# Mutating a minibinder against a Pop8-like protein

The target was the ribonucleases P/MRP subunit Pop8-like domain-containing protein from Strophariaceae.

Target sequence: MQTTFLKAENFYFRLKVAPPTKNDLAIRKTIADALSQSFGQTSAATFLDILWTSEDGKECVIRVQRGDATKVAAALASWKELPRLSVSNESAFLPSILPTNGGL

Starting binder sequence: QNPPPAFDMRGMPLEVMESIYEDAVESVETQSEAYLDAMEAMAPGSPAERRRARRQYERALREYQRQFLRNMERQIEQARREEQQ

All structures and outcomes here were computed, not measured in an assay.

## Candidate 1: A34E+F68Y

The predicted verdict on A34E+F68Y was improved binding, and it became the incumbent. On binder helix 2, Tyr68 kept an aromatic ring against target Phe93 while trading target Ser91 for Ala92. Glu34, on helix 1, grazed target Arg66, where alanine had had no lasting partner. The binder also shifted, gaining hydrogen bonds to target Trp52 and Asn10 but losing a salt bridge to Arg63. Neither mutation could be credited alone.

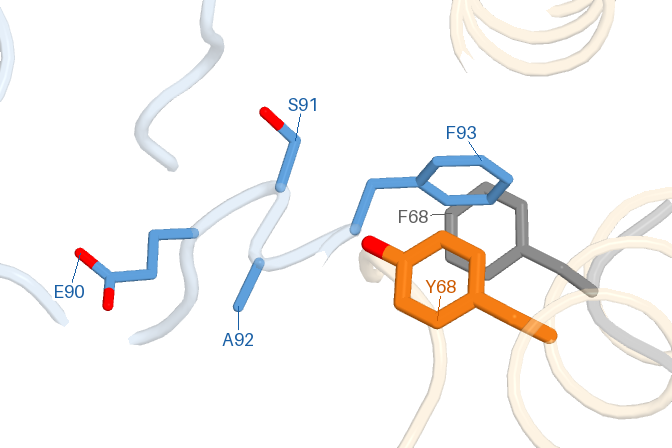
F68Y beside target Ser91, Ala92 and Phe93, with the old side chain gray, the new one orange and target residues blue. These views use one predicted model apiece and draw its polar contacts as dashes; the text counts only contacts that most of the models share.

## Candidate 2: P4A+S27T+Q31N+A60G

Our calculations indicated that P4A+S27T+Q31N+A60G favored complex formation, so all four were carried forward. In an adjusted pose, binder Thr27 extended serine's contact with target Phe93 to Glu9 and Leu94, plausibly through its extra methyl group. A turn along helix 1, the shorter Asn31 left target Glu9 and Leu94 to rest against Leu6 and hydrogen-bond to the Lys7 backbone. Binder Ala4 and Gly60 made no persistent contacts.

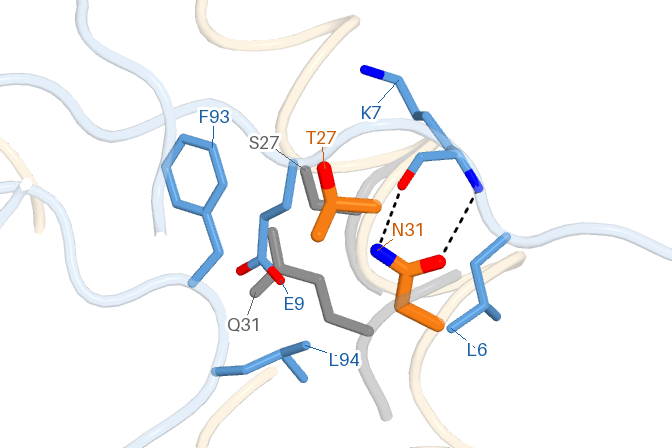
Q31N and S27T with target Leu6, Lys7, Glu9, Phe93 and Leu94, the old binder superposed on the new pose.

## Candidate 3: F7A+M12V+Y35W+M42E

Predicted binding after F7A+M12V+Y35W+M42E was sharply reduced, and the incumbent stayed. In the binder's N-terminal loop, Phe7 had lain across the target's strands, touching Tyr12 to Arg14, Val61 and Asn89 to Ser91, while binder Met12 had covered target Trp52 and Val61. The smaller replacements lost those contacts.

On helix 1, Tyr35 had held target Leu94, Pro95 and Ile97. With the binder displaced, the bulkier Trp35 lay near target Pro19, which binder Glu42 also brushed. Disturbing both patches together probably explained the size of the loss.

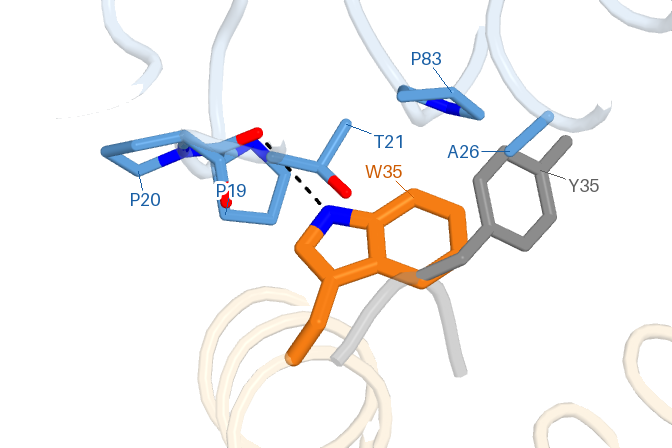
Y35W with target Pro19, Thr21, Ala26 and Pro83, the old binder superposed on the new pose.

## Candidate 4: D8E+E26K+Y35N+Q65S

Built from the incumbent, D8E+E26K+Y35N+Q65S was predicted to be much the weaker binder and was dropped. In the binder loop, Glu8 kept the backbone hydrogen bonds to target Arg14 and Asn89 but lost the Arg14 salt bridge, suggesting that length mattered as well as charge. Binder Lys26 put a positive charge beside target Lys7, and Asn35 gave up tyrosine's packing and its hydrogen bond to the target Pro95 backbone. Binder position 65 stayed peripheral.

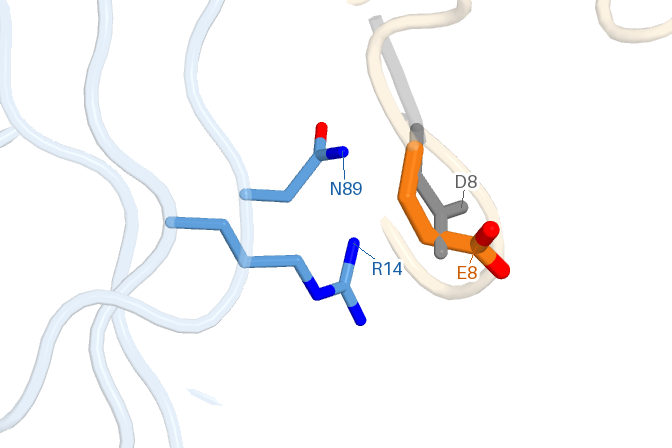
D8E with target Arg14 and Asn89.

## Candidate 5: R10F+M72F

The computed verdict on R10F+M72F was reduced binding, so neither was kept. Binder Phe10 preserved the loop's backbone hydrogen bond to target Arg14, and Phe72 on helix 2 met target Phe93 more fully than methionine had. Binder Tyr64 lost a hydrogen bond to the target Ala92 backbone, but other polar interactions appeared, so the contacts offered no clear explanation.

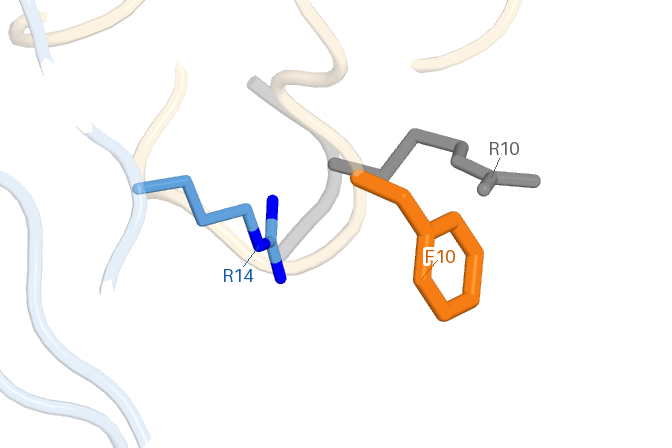
R10F with target Arg14.

## Candidate 6: D8V+M12L

Our calculations indicated that D8V+M12L disfavored complex formation, and the incumbent stood. Binder Leu12 covered target Trp52 and Val61 as methionine had. Binder Val8 retained the backbone bonds to target Arg14 and Asn89 but had no charge to pair with the arginine. That seemed the likelier cost, although binder Ile20 also came away from target Leu51.

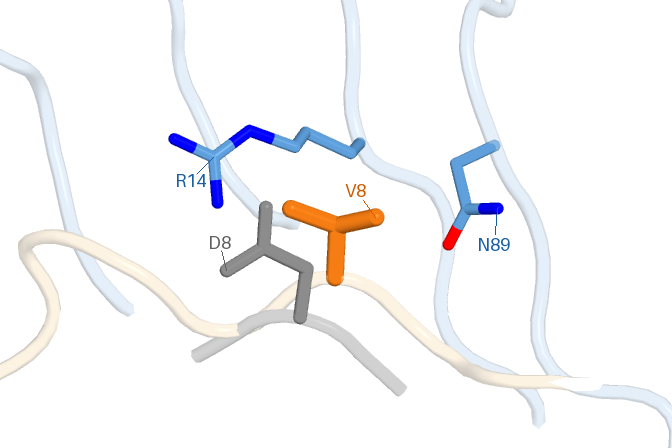
D8V with target Arg14 and Asn89.

## Candidate 7: M39V+M42L

Modelled binding after M39V+M42L was essentially unchanged, and the pair was not adopted. On binder helix 1, Val39 still lay against target Ile97, while Leu42, like the methionine before it, only skimmed that target loop. This edge apparently accepted hydrophobic side chains of different shapes.

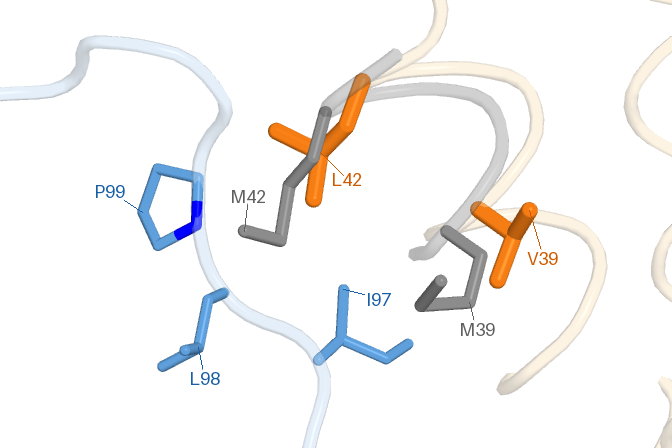
M42L and M39V with target Ile97, Leu98 and Pro99.

## Candidate 8: F7K+R10Y

The F7K+R10Y variant was predicted to bind far more weakly than the incumbent and was discarded. The binder docked differently, with Lys7 forming a salt bridge to target Asp49 in place of phenylalanine's broad contact with the strands. Binder Tyr10 lacked the backbone bond to target Arg14. A charged side chain probably suited the partly hydrophobic site of binder Phe7 poorly, though the pair did not isolate that effect.

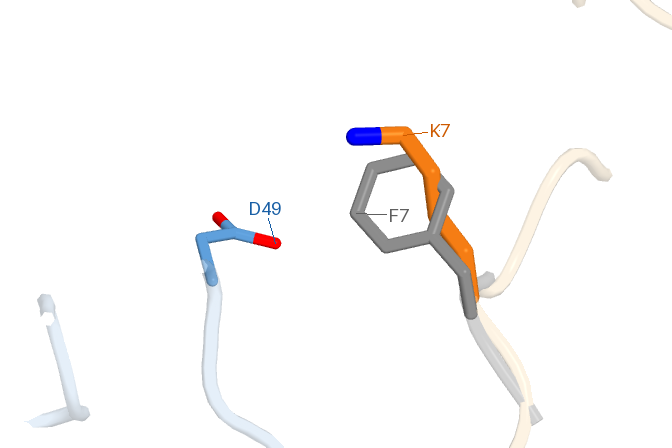
F7K with target Asp49, the old binder superposed on the new pose.

## Candidate 9: E34A+Q65N

For E34A+Q65N, the predicted verdict was improved binding, making it the new incumbent. Binder position 34 returned to alanine, exchanging packing against target Leu6 for a light touch on Thr4. Asn65, on helix 2, grazed target Phe93 and Leu94 as glutamine had. The benefit may have been indirect: binder Ile20 regained target Phe93, and binder Thr27 and Asn31 gained hydrogen bonds to target Lys7 and Glu9, respectively, although some other contacts lapsed.

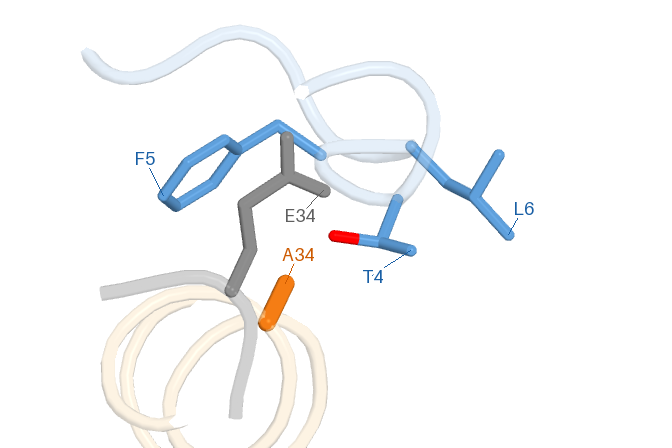
E34A with target Thr4, Phe5 and Leu6.

## Candidate 10: D23N+D37Q

The calculations indicated that D23N+D37Q strongly disfavored complex formation, so it was set aside. On binder helix 1, Asp23 had formed a salt bridge with target Lys7, hydrogen-bonded to Asn10 and Tyr12, and touched Phe93. Binder Asp37 had had no regular partner. Neutralizing Asp23 was thus the natural suspect, but the variant could not be placed reliably enough to read its contacts.

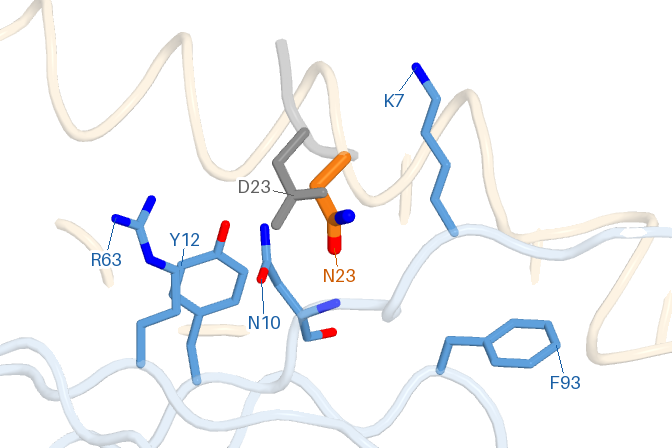
D23N with target Lys7, Asn10, Tyr12, Arg63 and Phe93.

## Candidate 11: P3L+E33D+M42A+R70Q

Expected binding after P3L+E33D+M42A+R70Q was about the same, leaving the incumbent in place. Binder positions 3, 33 and 70 made no sustained target contact before or after. Binder Ala42 lost methionine's contact with target Ile97, which suggested that this contact was dispensable.

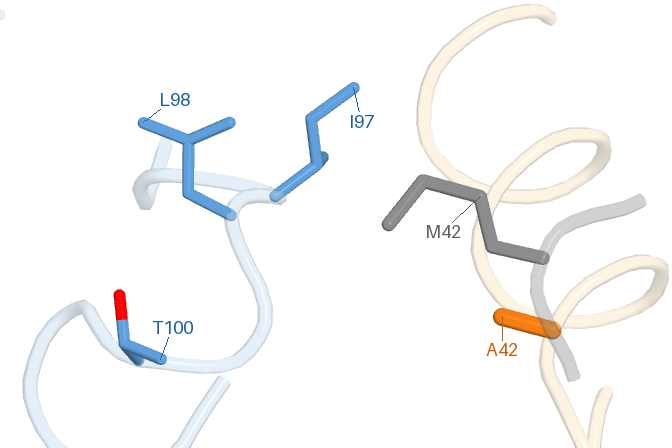
M42A with target Ile97, Leu98 and Thr100.

## Candidate 12: A24Q+Y68W

Made from the incumbent, A24Q+Y68W was computed to be the weaker binder and was not kept. Binder Ala24 and Tyr68, one from each helix, had both rested against target Phe93. Their replacements left that ring: Gln24 only brushed the target strands, and Trp68 touched target Ser91 without tyrosine's hydrogen bond. As the pose moved, binder Ile20, Asp23 and Thr27 also lost target Phe93, as though the larger side chains had crowded it out.

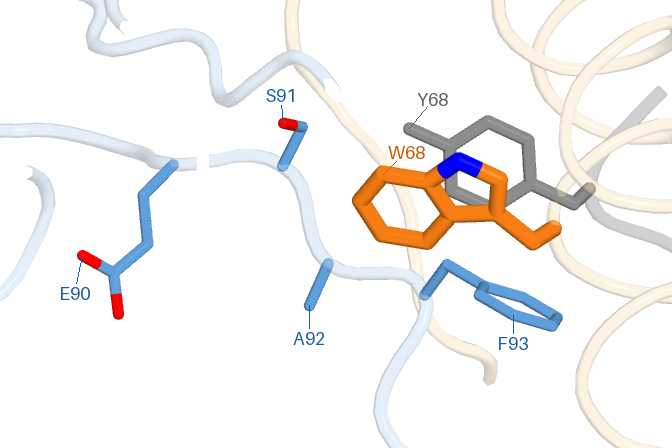
Y68W with target Glu90, Ser91, Ala92 and Phe93.

## Candidate 13: D8N+Y64I

The modelled verdict on D8N+Y64I was greatly reduced binding, and the incumbent remained. Binder Asn8 kept the loop's backbone bonds but, being neutral, lost the salt bridge to target Arg14. On helix 2, Ile64 met target Pro99 where tyrosine had met Pro95. The binder slid, and its Tyr35 lost target Pro95 and Ile97. Either mutation could have contributed.

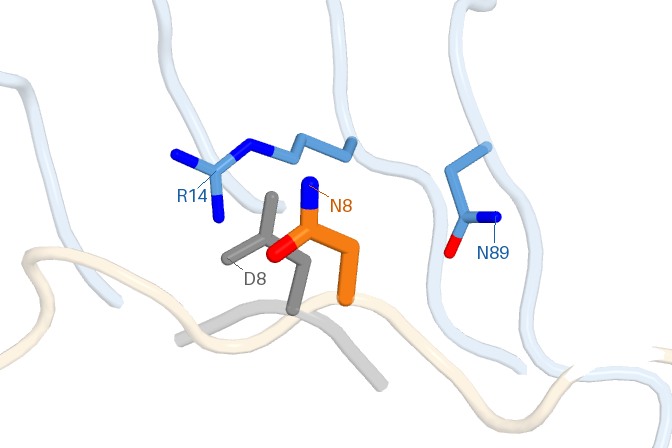
D8N with target Arg14 and Asn89.

## Candidate 14: Y35Q+Y64N

Our calculations indicated that Y35Q+Y64N heavily disfavored the complex, so it was dropped. Both binder tyrosines had lain against target Pro95, and Tyr35 had also hydrogen-bonded to the target Ser96 backbone. In the altered pose, binder Gln35 merely grazed target Ile97 and Leu98, binder Asn64 moved onto Ile97, and hydrogen bonds to target Lys7 disappeared. Aromatic rings pack well against proline, and small amides probably could not replace that surface.

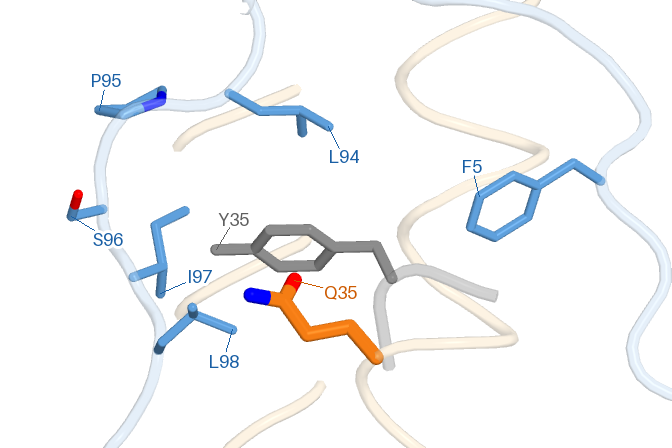
Y35Q with target Leu94, Pro95, Ser96, Ile97 and Leu98.

## Candidate 15: A4S+F7Y+V16I+A43L

Predicted binding after A4S+F7Y+V16I+A43L fell steeply, and none was retained. Binder Ala4 and Ala43 had made no stable target contact, and Val16 had only brushed target Leu51. Binder Phe7 had been closely surrounded, so an added hydroxyl may have been hard to accommodate. With four mutations and no trustworthy pose, that remained a guess.

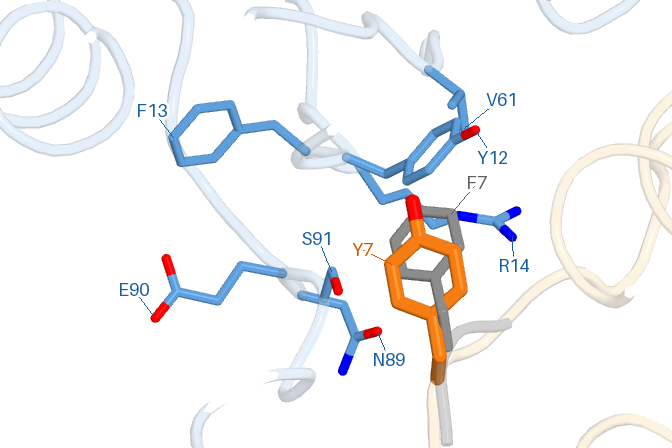
F7Y with target Tyr12 to Arg14, Val61 and Asn89 to Ser91.

## Candidate 16: F7L+D37E

The F7L+D37E variant was predicted to be neither stronger nor weaker than the incumbent, which stayed. Of phenylalanine's partners, binder Leu7 kept only target Tyr12, while position 37 remained off the interface. Binder Gly11 gained a backbone hydrogen bond to target Trp52, and binder Tyr35 traded target Pro95 for Glu9. Leucine's hydrophobicity may have sufficed, helped by those new contacts.

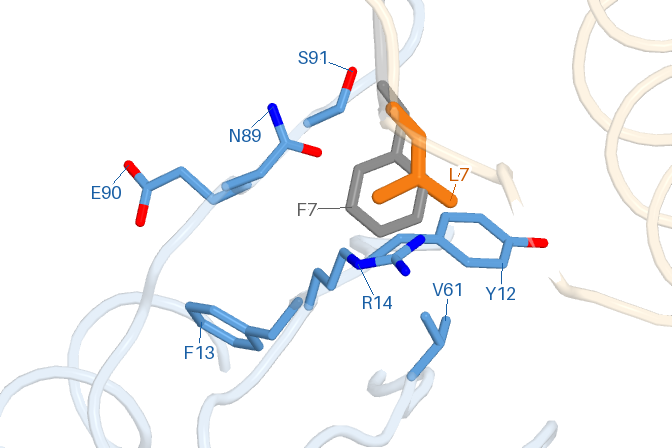
F7L with target Tyr12 to Arg14, Val61 and Asn89 to Ser91.

## The final design and what the target wanted

Candidate 9 was the best overall, carrying P4A+S27T+Q31N+A60G+Q65N+F68Y after A34E had been reversed. It was predicted to bind far better than the starting design, with a confidently modelled interface.

Final binder sequence: QNPAPAFDMRGMPLEVMESIYEDAVETVETNSEAYLDAMEAMAPGSPAERRRARRQYERGLREYNRQYLRNMERQIEQARREEQQ

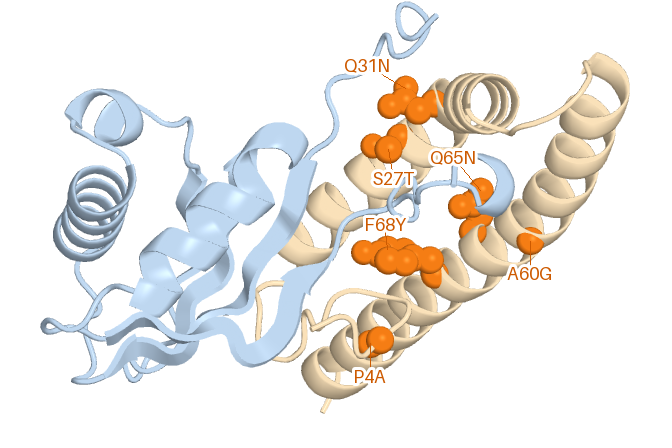
The final complex, with the target pale blue, the binder pale orange and side chains that differ from the start as orange spheres.

Because mutations always came in groups, preferences at single positions remained inferences. In the binder loop, the predictions favored a hydrophobic residue at position 7, phenylalanine or leucine, against the target strands. They also favored Asp8, which added a salt bridge with target Arg14 to its backbone bonds.

On the binder helices, the predictions favored Asp23 facing target Lys7, Asn10 and Tyr12, with binder Thr27 and Asn31 supplying further hydrogen bonds. Binder Ile20, a small Ala24, Thr27 and Tyr68 enclosed target Phe93, while binder Tyr35 and Tyr64 offered aromatic rings to target Pro95. Binder positions 39 and 42 were more forgiving.

The predictions argued against alanine, lysine or tyrosine at binder position 7, replacing its Asp8 or Asp23, or giving up its tyrosines at 35 and 64. They likewise disfavored positive charge beside target Lys7 and extra bulk around target Phe93.